Minibinder variants against ribosomal RNA large subunit methyltransferase H

The target is ribosomal RNA large subunit methyltransferase H from Bacteroidota, a member of an enzyme family that methylates bacterial 23S ribosomal RNA.

Target sequence: MEIELLCIGKTDKTFWSEALKDYEKRINYYIKFSITYISKIKLSKKISPKKIKEEEAKIFFQKLRSNDEVILLDEKGKNFNSINFAKELEKKISNRKKKLIFLIGGAYGFSDKIYDKFSSQLSLSKMTFSHQMVRLFFCEQLYRAFTIINNHPYHNK

Starting design, an 85-residue minibinder: GDPANEVTEEEKQEGLAQARIQIATVRDELAKTTDPGERADLEEMLALLEQIYSGLENGEGTRRTLIRLILRVFDALVRYVDRQQ

Computed backbone of the complex, before any changes:
């Protein structure tokens, strides 16, 4: 069983990437977890956001397998408190045969083709976050969920 | 100390920009929030973000100490989100 966070573009130039590595180590104590970065599309400023989203979707579809379970990180998605997220995660882990993949879209969000293909959507918070913060907060929520599943003292700090 | 623990100039500038954005976001949310528990969580987040900003601006703190402050911001954010049930 394996979980993957799939993102567009690296953030190698901030100490945020060091915090991501720390979370990756912590989560890997419980389950195989990886963060995968898709190269940012370098298009001219004349290219529409719709075209950029379509090109990003092509790359996403190339990375995804039919047996993968995919959840979109999107503000329109369902909110969960930490306990309910842990319960949902535990169900998905118990029933999975291969991978659970969480997607973070690019600067313009997801294309309609992505929304048409994948109906499961998760919202981390109603507040607007930068891409780096979304990645970090997702990892915090994921790590916390595993501490809850395993009855480890972290959530009730 | 450890040269790998020092914040680079690029990291400083990006960190200041991100902290500025997140401080503004938390202040806007605080202005809309009346629940005392939610306000306490947001105020904790704001204080931590301001410490990150000040530490970066003044050349204080190490990479490790700034990462620890970031983790405390996220802990407070989780409590804020959980409280909104």
């Amino acid at each position: 069983m394996e979980i993957e966070l799939l993102c567009i573009g690296k953030t190698d130039k901030t100490f945020w990437s060091e915090a991501l590595k720390d979370y990756e180590k912590r989560i890997n104590y419980y389950i195989k977890f990886s963060i995968t970065y898709i190269s940012k599309i370098k298009l001219s400023k004349k290219i529409s956001p719709k075209k950029i989203k379509e090109e990003e979707a092509k790359i996403f579809f190339q990375k995804l397998r039919s047996n993968d379970e995919v959840i979109l990180l999107d503000e329109k998605g369902k909110n969960f408190n930490s306990i309910n997220f842990a319960k949902e995660l535990e169900k998905k882990i118990s029933n999975r045969k291969k991978k659970l993949i969480f997607l973070i879209g690019g600067a313009y969000g997801f294309s309609d083709k992505i929304y048409d293909k994948f109906s499961s959507q998760l919202s981390l918070s109603k507040m607007t976050f930068s891409h780096q913060m979304v990645r970090l907060f997702f990892c915090e929520q994921l790590y916390r969920a595993f501490t809850i599943i395993n009855n480890h003292p972290y959530h009730n700090k | 100390g450890d040269p790998a623990n020092e914040v680079t100039e690029e990291e400083k500038q990006e960190g200041l920009a991100q902290a500025r954005i997140q401080i503004a976001t938390v202040r806007d949310e605080l202005a809309k929030t009346t629940d005392p528990g939610e306000r306490a969580d947001l105020e904790e987040m704001l204080a931590l973000l301001e410490q990150i900003y000040s530490g970066l601006e003044n050349g204080e703190g190490t990479r490790r100490t700034l990462i620890r402050l970031i983790l405390r911001v996220f802990d407070a954010l989780v409590r804020y989100v959980d409280r909104q049930q």

The site on the target combines helices and loops. The helices supply nonpolar and aromatic side chains, including F15, W16, Y23, M133, L136 and F137, along with the charged E18, E140 and R144. A loop running from L124 to S130 and a stretch from N79 to S82 also contribute. The binder has three helices and meets the site mainly with the first and third. All structures and binding outcomes described here are computational estimates, and none has been measured. Each round makes its substitutions in the best design so far and is compared with that design.

Round 1 makes I52L in helix 2 of the binder, which is predicted to be neutral. I52 has no consistent contact with the target, and the leucine only grazes target F15. Elsewhere, binder Y80 loses contact with target M127. The exchange of similar side chains seems to add little at this peripheral position, and the starting design is retained.

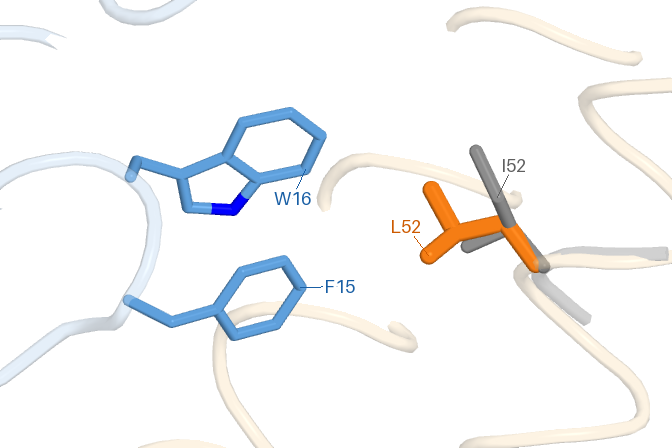
I52L beside target F15 and W16, with the old side chain in gray, the new one in orange and the target's residues in blue. Throughout, dashed lines are the polar contacts of just the one model drawn; the discussion ignores those that don't recur across predictions.

In round 2, D82Y in helix 3 comes out behind in the prediction. The aspartate rests against target N81 and hydrogen bonds to both the backbone and the side chain of target S82. Tyrosine touches S82 without those bonds, and the hydrogen bond from binder Q18 to target S130 also disappears. A likely explanation is that a bulky ring cannot place an acceptor where the short carboxylate does. D82 stays.

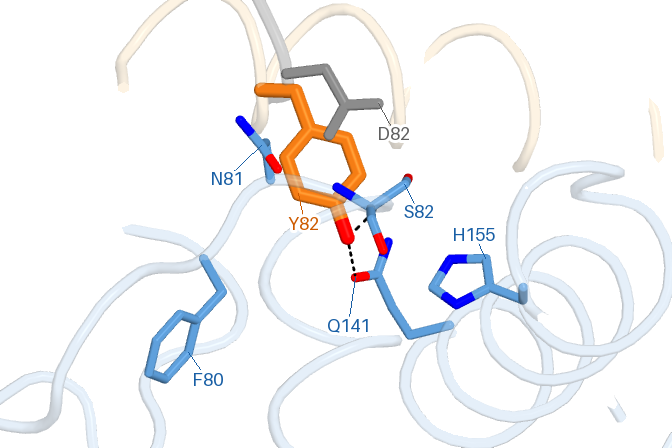
D82Y with target F80, N81, S82, Q141 and H155.

Round 3 tries L42F in helix 2, and the ranking hardly moves. Leucine and phenylalanine both just brush target M127, so the larger ring adds no substantial contact. Binder Y80 loses its contact with M127, as does binder D82 with target N81. The substitution is not kept.

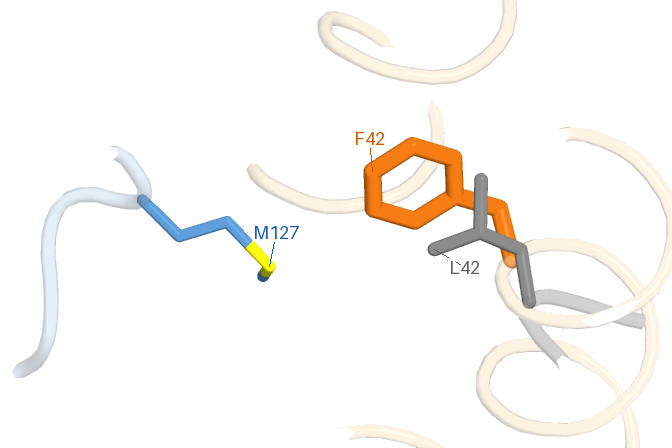
L42F with target M127.

The pair E11I/Q85K, in round 4, is predicted to be neutral. In helix 1, position 11 trades contact with target T14 for contact with the more hydrophobic F15. At the binder's C terminus, lysine gives up the contact that glutamine makes with target N81. Binder Q22 also gains a hydrogen bond to target S130. These changes may cancel or may each be small, and neither substitution is carried forward.

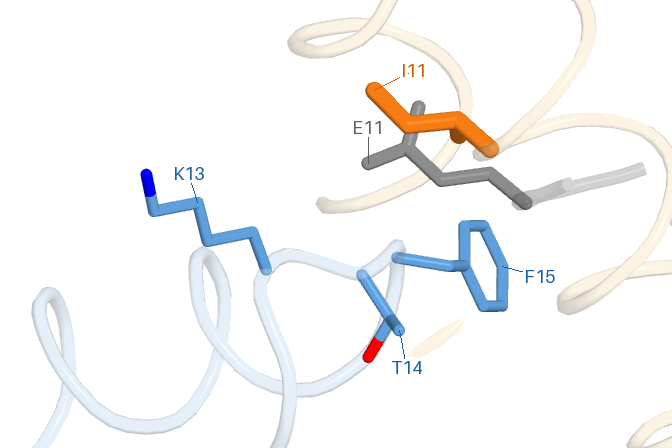
E11I with target K13, T14 and F15.

Round 5 makes F74L in helix 3, and the predicted effect is strongly positive. The phenylalanine lies against target M133, L136, F137 and E140, in the middle of the site. Leucine keeps all of these neighbors and also reaches target Y23. Its smaller, branched side chain may settle more easily on this largely nonpolar surface, although the contacts change little for so large a gain. F74L becomes part of the best design so far.

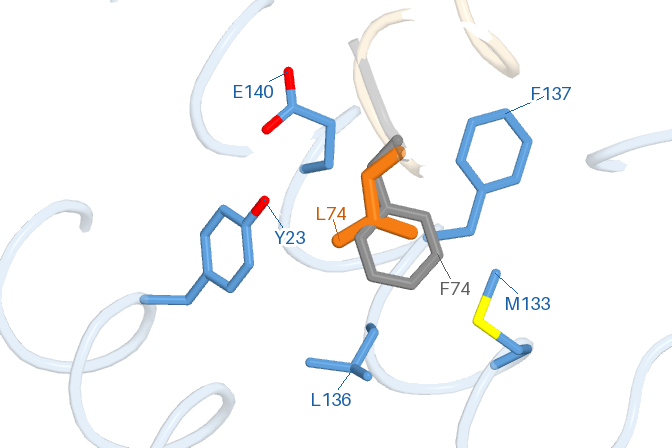
F74L among target Y23, M133, L136, F137 and E140.

With E11M/L77Y in round 6, the design ranks far lower. Methionine at 11 keeps target T14 and adds F15. In helix 3, L77 sits against target F129 and F137, and tyrosine retains both while extending to M127 and hydrogen bonding to S125. Meanwhile, binder R63 parts from target E18, and binder Q85 from target N79. The large, polar-tipped ring may crowd the target loop and shift the helix, but the two substitutions cannot be judged separately. Both are dropped.

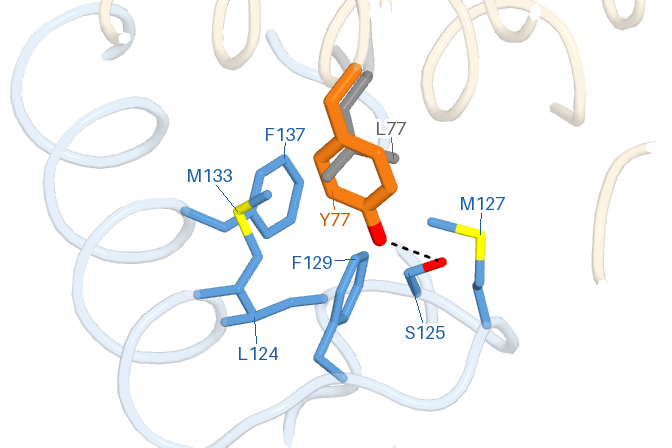
L77Y with target S125, M127, F129, M133 and F137.

Round 7 introduces E14R in helix 1 and comes out level in the prediction. Either side chain lies against target T14, and no other contact changes. Tolerance of a full charge reversal suggests that this contact depends little on the charged tip. E14 remains.

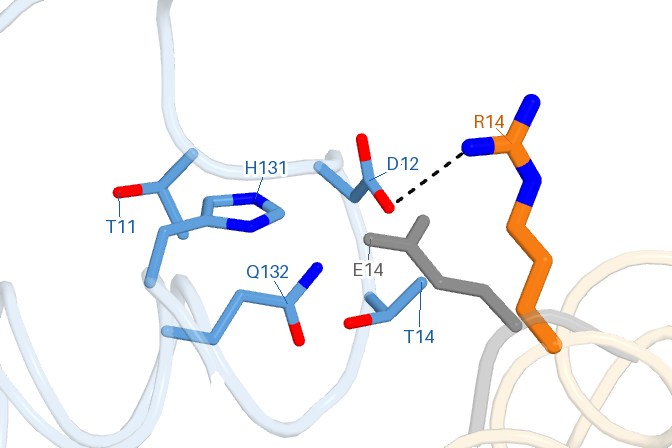
E14R with target T11, D12, T14, H131 and Q132.

In round 8, Q22F/I70D is far inferior by the score. In helix 1, Q22 hydrogen bonds to the backbone of target S130 and touches M133. Phenylalanine keeps M133 and adds F129, but cannot make the bond. In helix 3, I70 covers target F15 and W16, whereas aspartate touches only W16. The salt bridge between binder R63 and target E18 is lost too. Burying a carboxylate against aromatic rings is usually costly, as is depriving a backbone group of its partner, so either substitution could be responsible. Neither is kept.

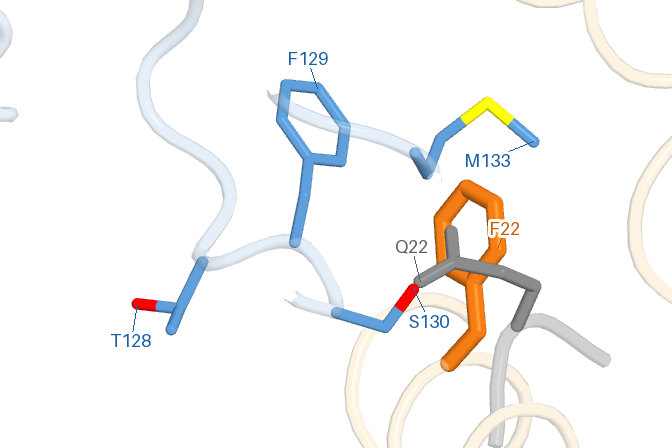
Q22F with target T128, F129, S130 and M133.

Round 9 tests L74Y, which ranks about the same as the leucine design. Tyrosine contacts target M133, L136, F137 and E140 but not Y23, just as the original phenylalanine does. Nearby, binder T25 shifts from target M127 to M133. Since an aromatic ring can match leucine here, neither small size nor the Y23 contact is enough to explain round 5, and the contacts leave open why tyrosine and phenylalanine differ. L74 stays.

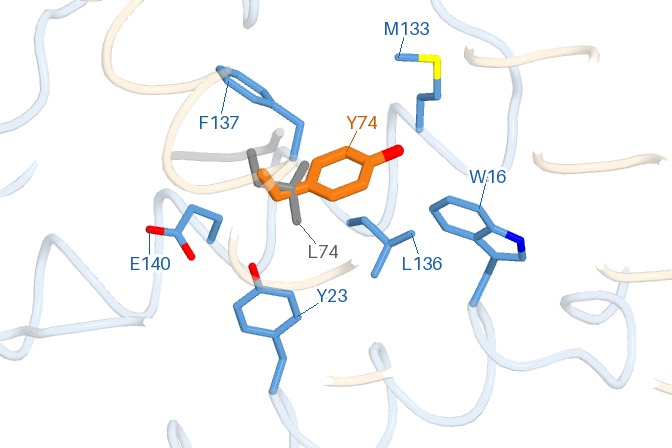
L74Y among target W16, Y23, M133, L136, F137 and E140.

Q18I, the helix 1 substitution of round 10, is predicted to be beneficial. Glutamine touches target W16 and hydrogen bonds to S130. Isoleucine gives up that bond and lies against W16 and Q132. Farther along the helix, binder Q22 gains contact with target F129, and binder T25 gains a hydrogen bond to the backbone of target T128. A nonpolar side chain plausibly suits the tryptophan ring and lets the helix sit better along the loop. Q18I is carried forward with F74L.

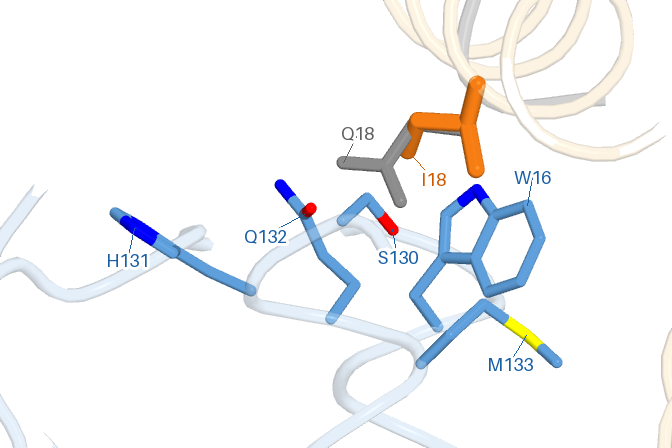
Q18I with target W16, S130, H131, Q132 and M133.

Round 11 combines Q22D/L66F and comes out ahead in the prediction. At this stage Q22 touches target F129 and M133 without a hydrogen bond. The shorter aspartate keeps F129 and bonds to both the backbone and the side chain of S130. In helix 3, phenylalanine at 66 contacts target F15 as leucine does, but offers a broader, aromatic face. Binder E14 and I18 gain contact with target T14, and binder I21 with S130, while binder E11 and E14 lose hydrogen bonds. The gain could come from anchoring the loop, from pairing the rings or from both, and the two substitutions are kept together.

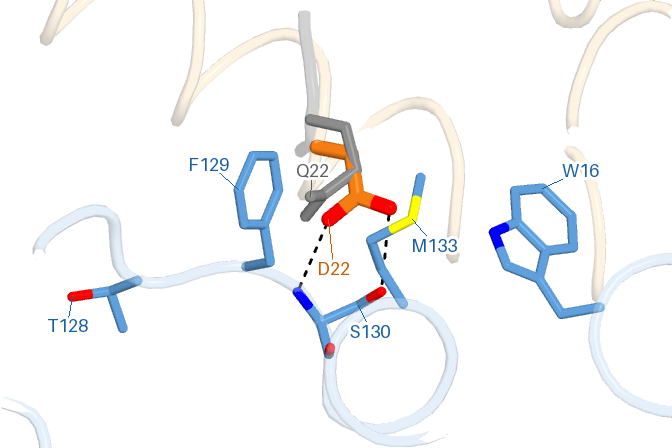
Q22D with target W16, T128, F129, S130 and M133.

For D82N in round 12, the predicted effect is negligible. Asparagine reproduces the aspartate's hydrogen bonds to the backbone and side chain of target S82. Taken with the tyrosine of round 2, this suggests that the position needs a short hydrogen-bonding group more than a negative charge. The best design so far keeps D82.

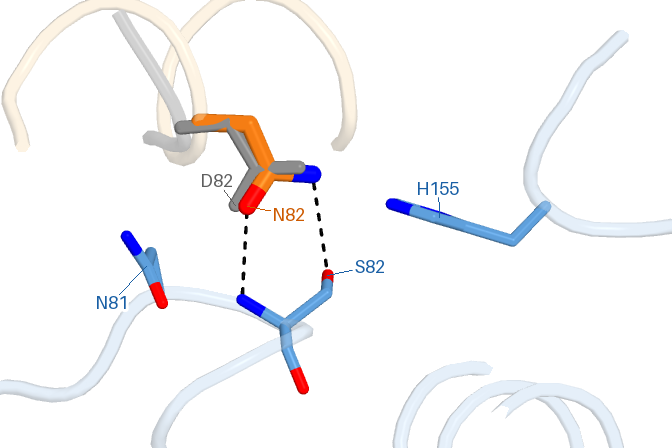
D82N with target N81, S82 and H155.

Round 13 makes D22Q/I70Y, which is predicted to be strongly deleterious. Glutamine at 22 still bonds to the backbone of target S130 and picks up M133, but loses the bond to the serine side chain. Tyrosine at 70 keeps target F15 and W16 and also reaches M133. Binder V7, I18 and I21 lose contact with target F15, T14 and S130, respectively, although binder D75 gains a salt bridge with target R144. The larger ring may push helix 1 away from the site. As in round 8, however, positions 22 and 70 change together, so the cost cannot be assigned to one. D22 and I70 are retained.

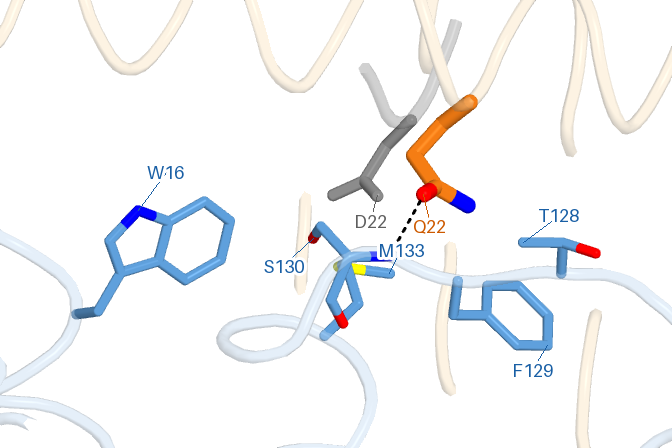
D22Q with target W16, T128, F129, S130 and M133.

In round 14, Q85S leaves the ranking essentially unchanged. Serine touches target N81 just as glutamine does, and nothing else shifts. Side-chain length seems to matter little at the binder's last residue, and Q85 stays.

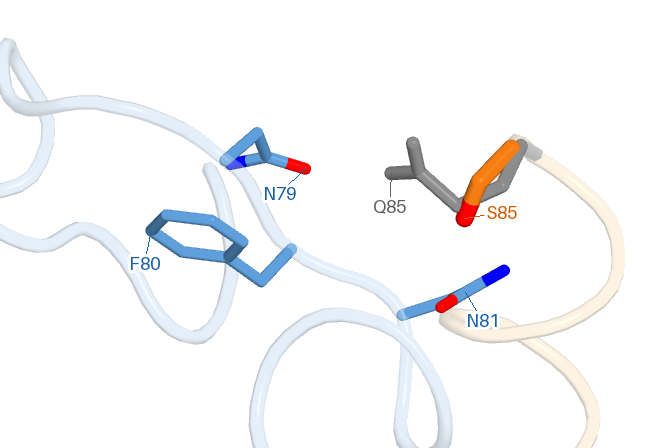
Q85S with target N79, F80 and N81.

A19I/L42E, in round 15, is about equal by the score. In helix 1, alanine scarcely reaches target W16, while isoleucine makes full contact with it. In helix 2, L42 by now rests against target M127, and glutamate loses that contact. A nonpolar gain in one place may offset a loss in the other, or both may be minor. The pair is not adopted.

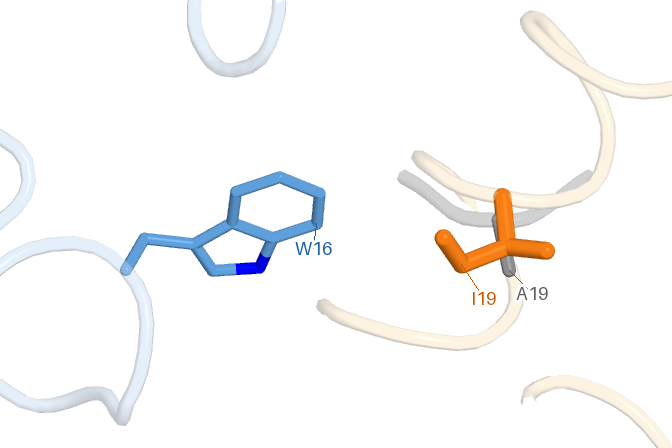
A19I with target W16.

Round 16 tries I21T in helix 1, and it is predicted to be neutral. Both beta-branched side chains lie against target S130, and the threonine hydroxyl forms no hydrogen bond with the target. Binder D22 gains contact with target M133 to no evident benefit. I21 is kept.

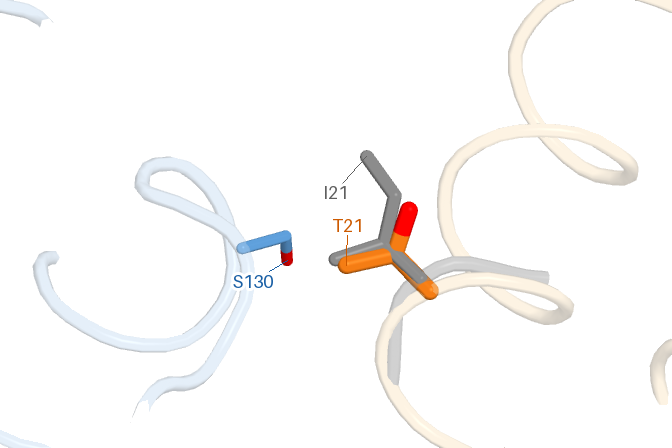
I21T with target S130.

The best design overall is the one from round 11, which carries Q18I/Q22D/L66F/F74L. It ranks far higher than the starting design, and its interface is predicted with confidence.

Final design: GDPANEVTEEEKQEGLAIARIDIATVRDELAKTTDPGERADLEEMLALLEQIYSGLENGEGTRRTFIRLILRVLDALVRYVDRQQ

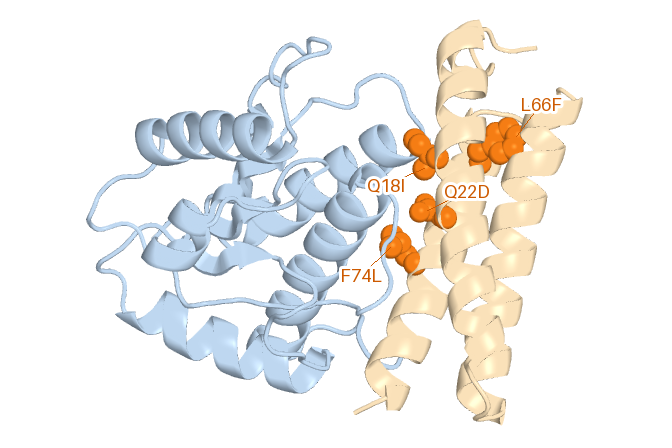
The whole final complex, with the target in pale blue, the binder in pale orange and the side chains that differ from the start as orange spheres.

Against this target, the predictions favor a hydrophobic face on helix 3, with binder F66, I67 and I70 around target F15, binder L71 and L74 on target Y23, and binder L74, L77 and V81 on target F137. Position 74 has the largest effect traced to a single substitution: leucine is far ahead of phenylalanine, and tyrosine is level with leucine. On helix 1, they favor nonpolar isoleucine over glutamine at 18, beside target W16. Short hydrogen-bonding side chains appear to suit the target's serines, with aspartate or asparagine at binder position 82 facing S82, and aspartate at 22 facing S130, though the gain from D22 is seen only together with F66.

The predictions argue against a bulky ring that removes the hydrogen bonds at 82. Aliphatic side chains are the safer choice at 70 and 77, since designs with aspartate or tyrosine at 70, or tyrosine at 77, fall far behind, in each case alongside a second substitution. Binder positions 14, 19, 21, 42, 52 and 85 tolerate the substitutions tried, and added contacts alone are no reliable sign of stronger predicted binding.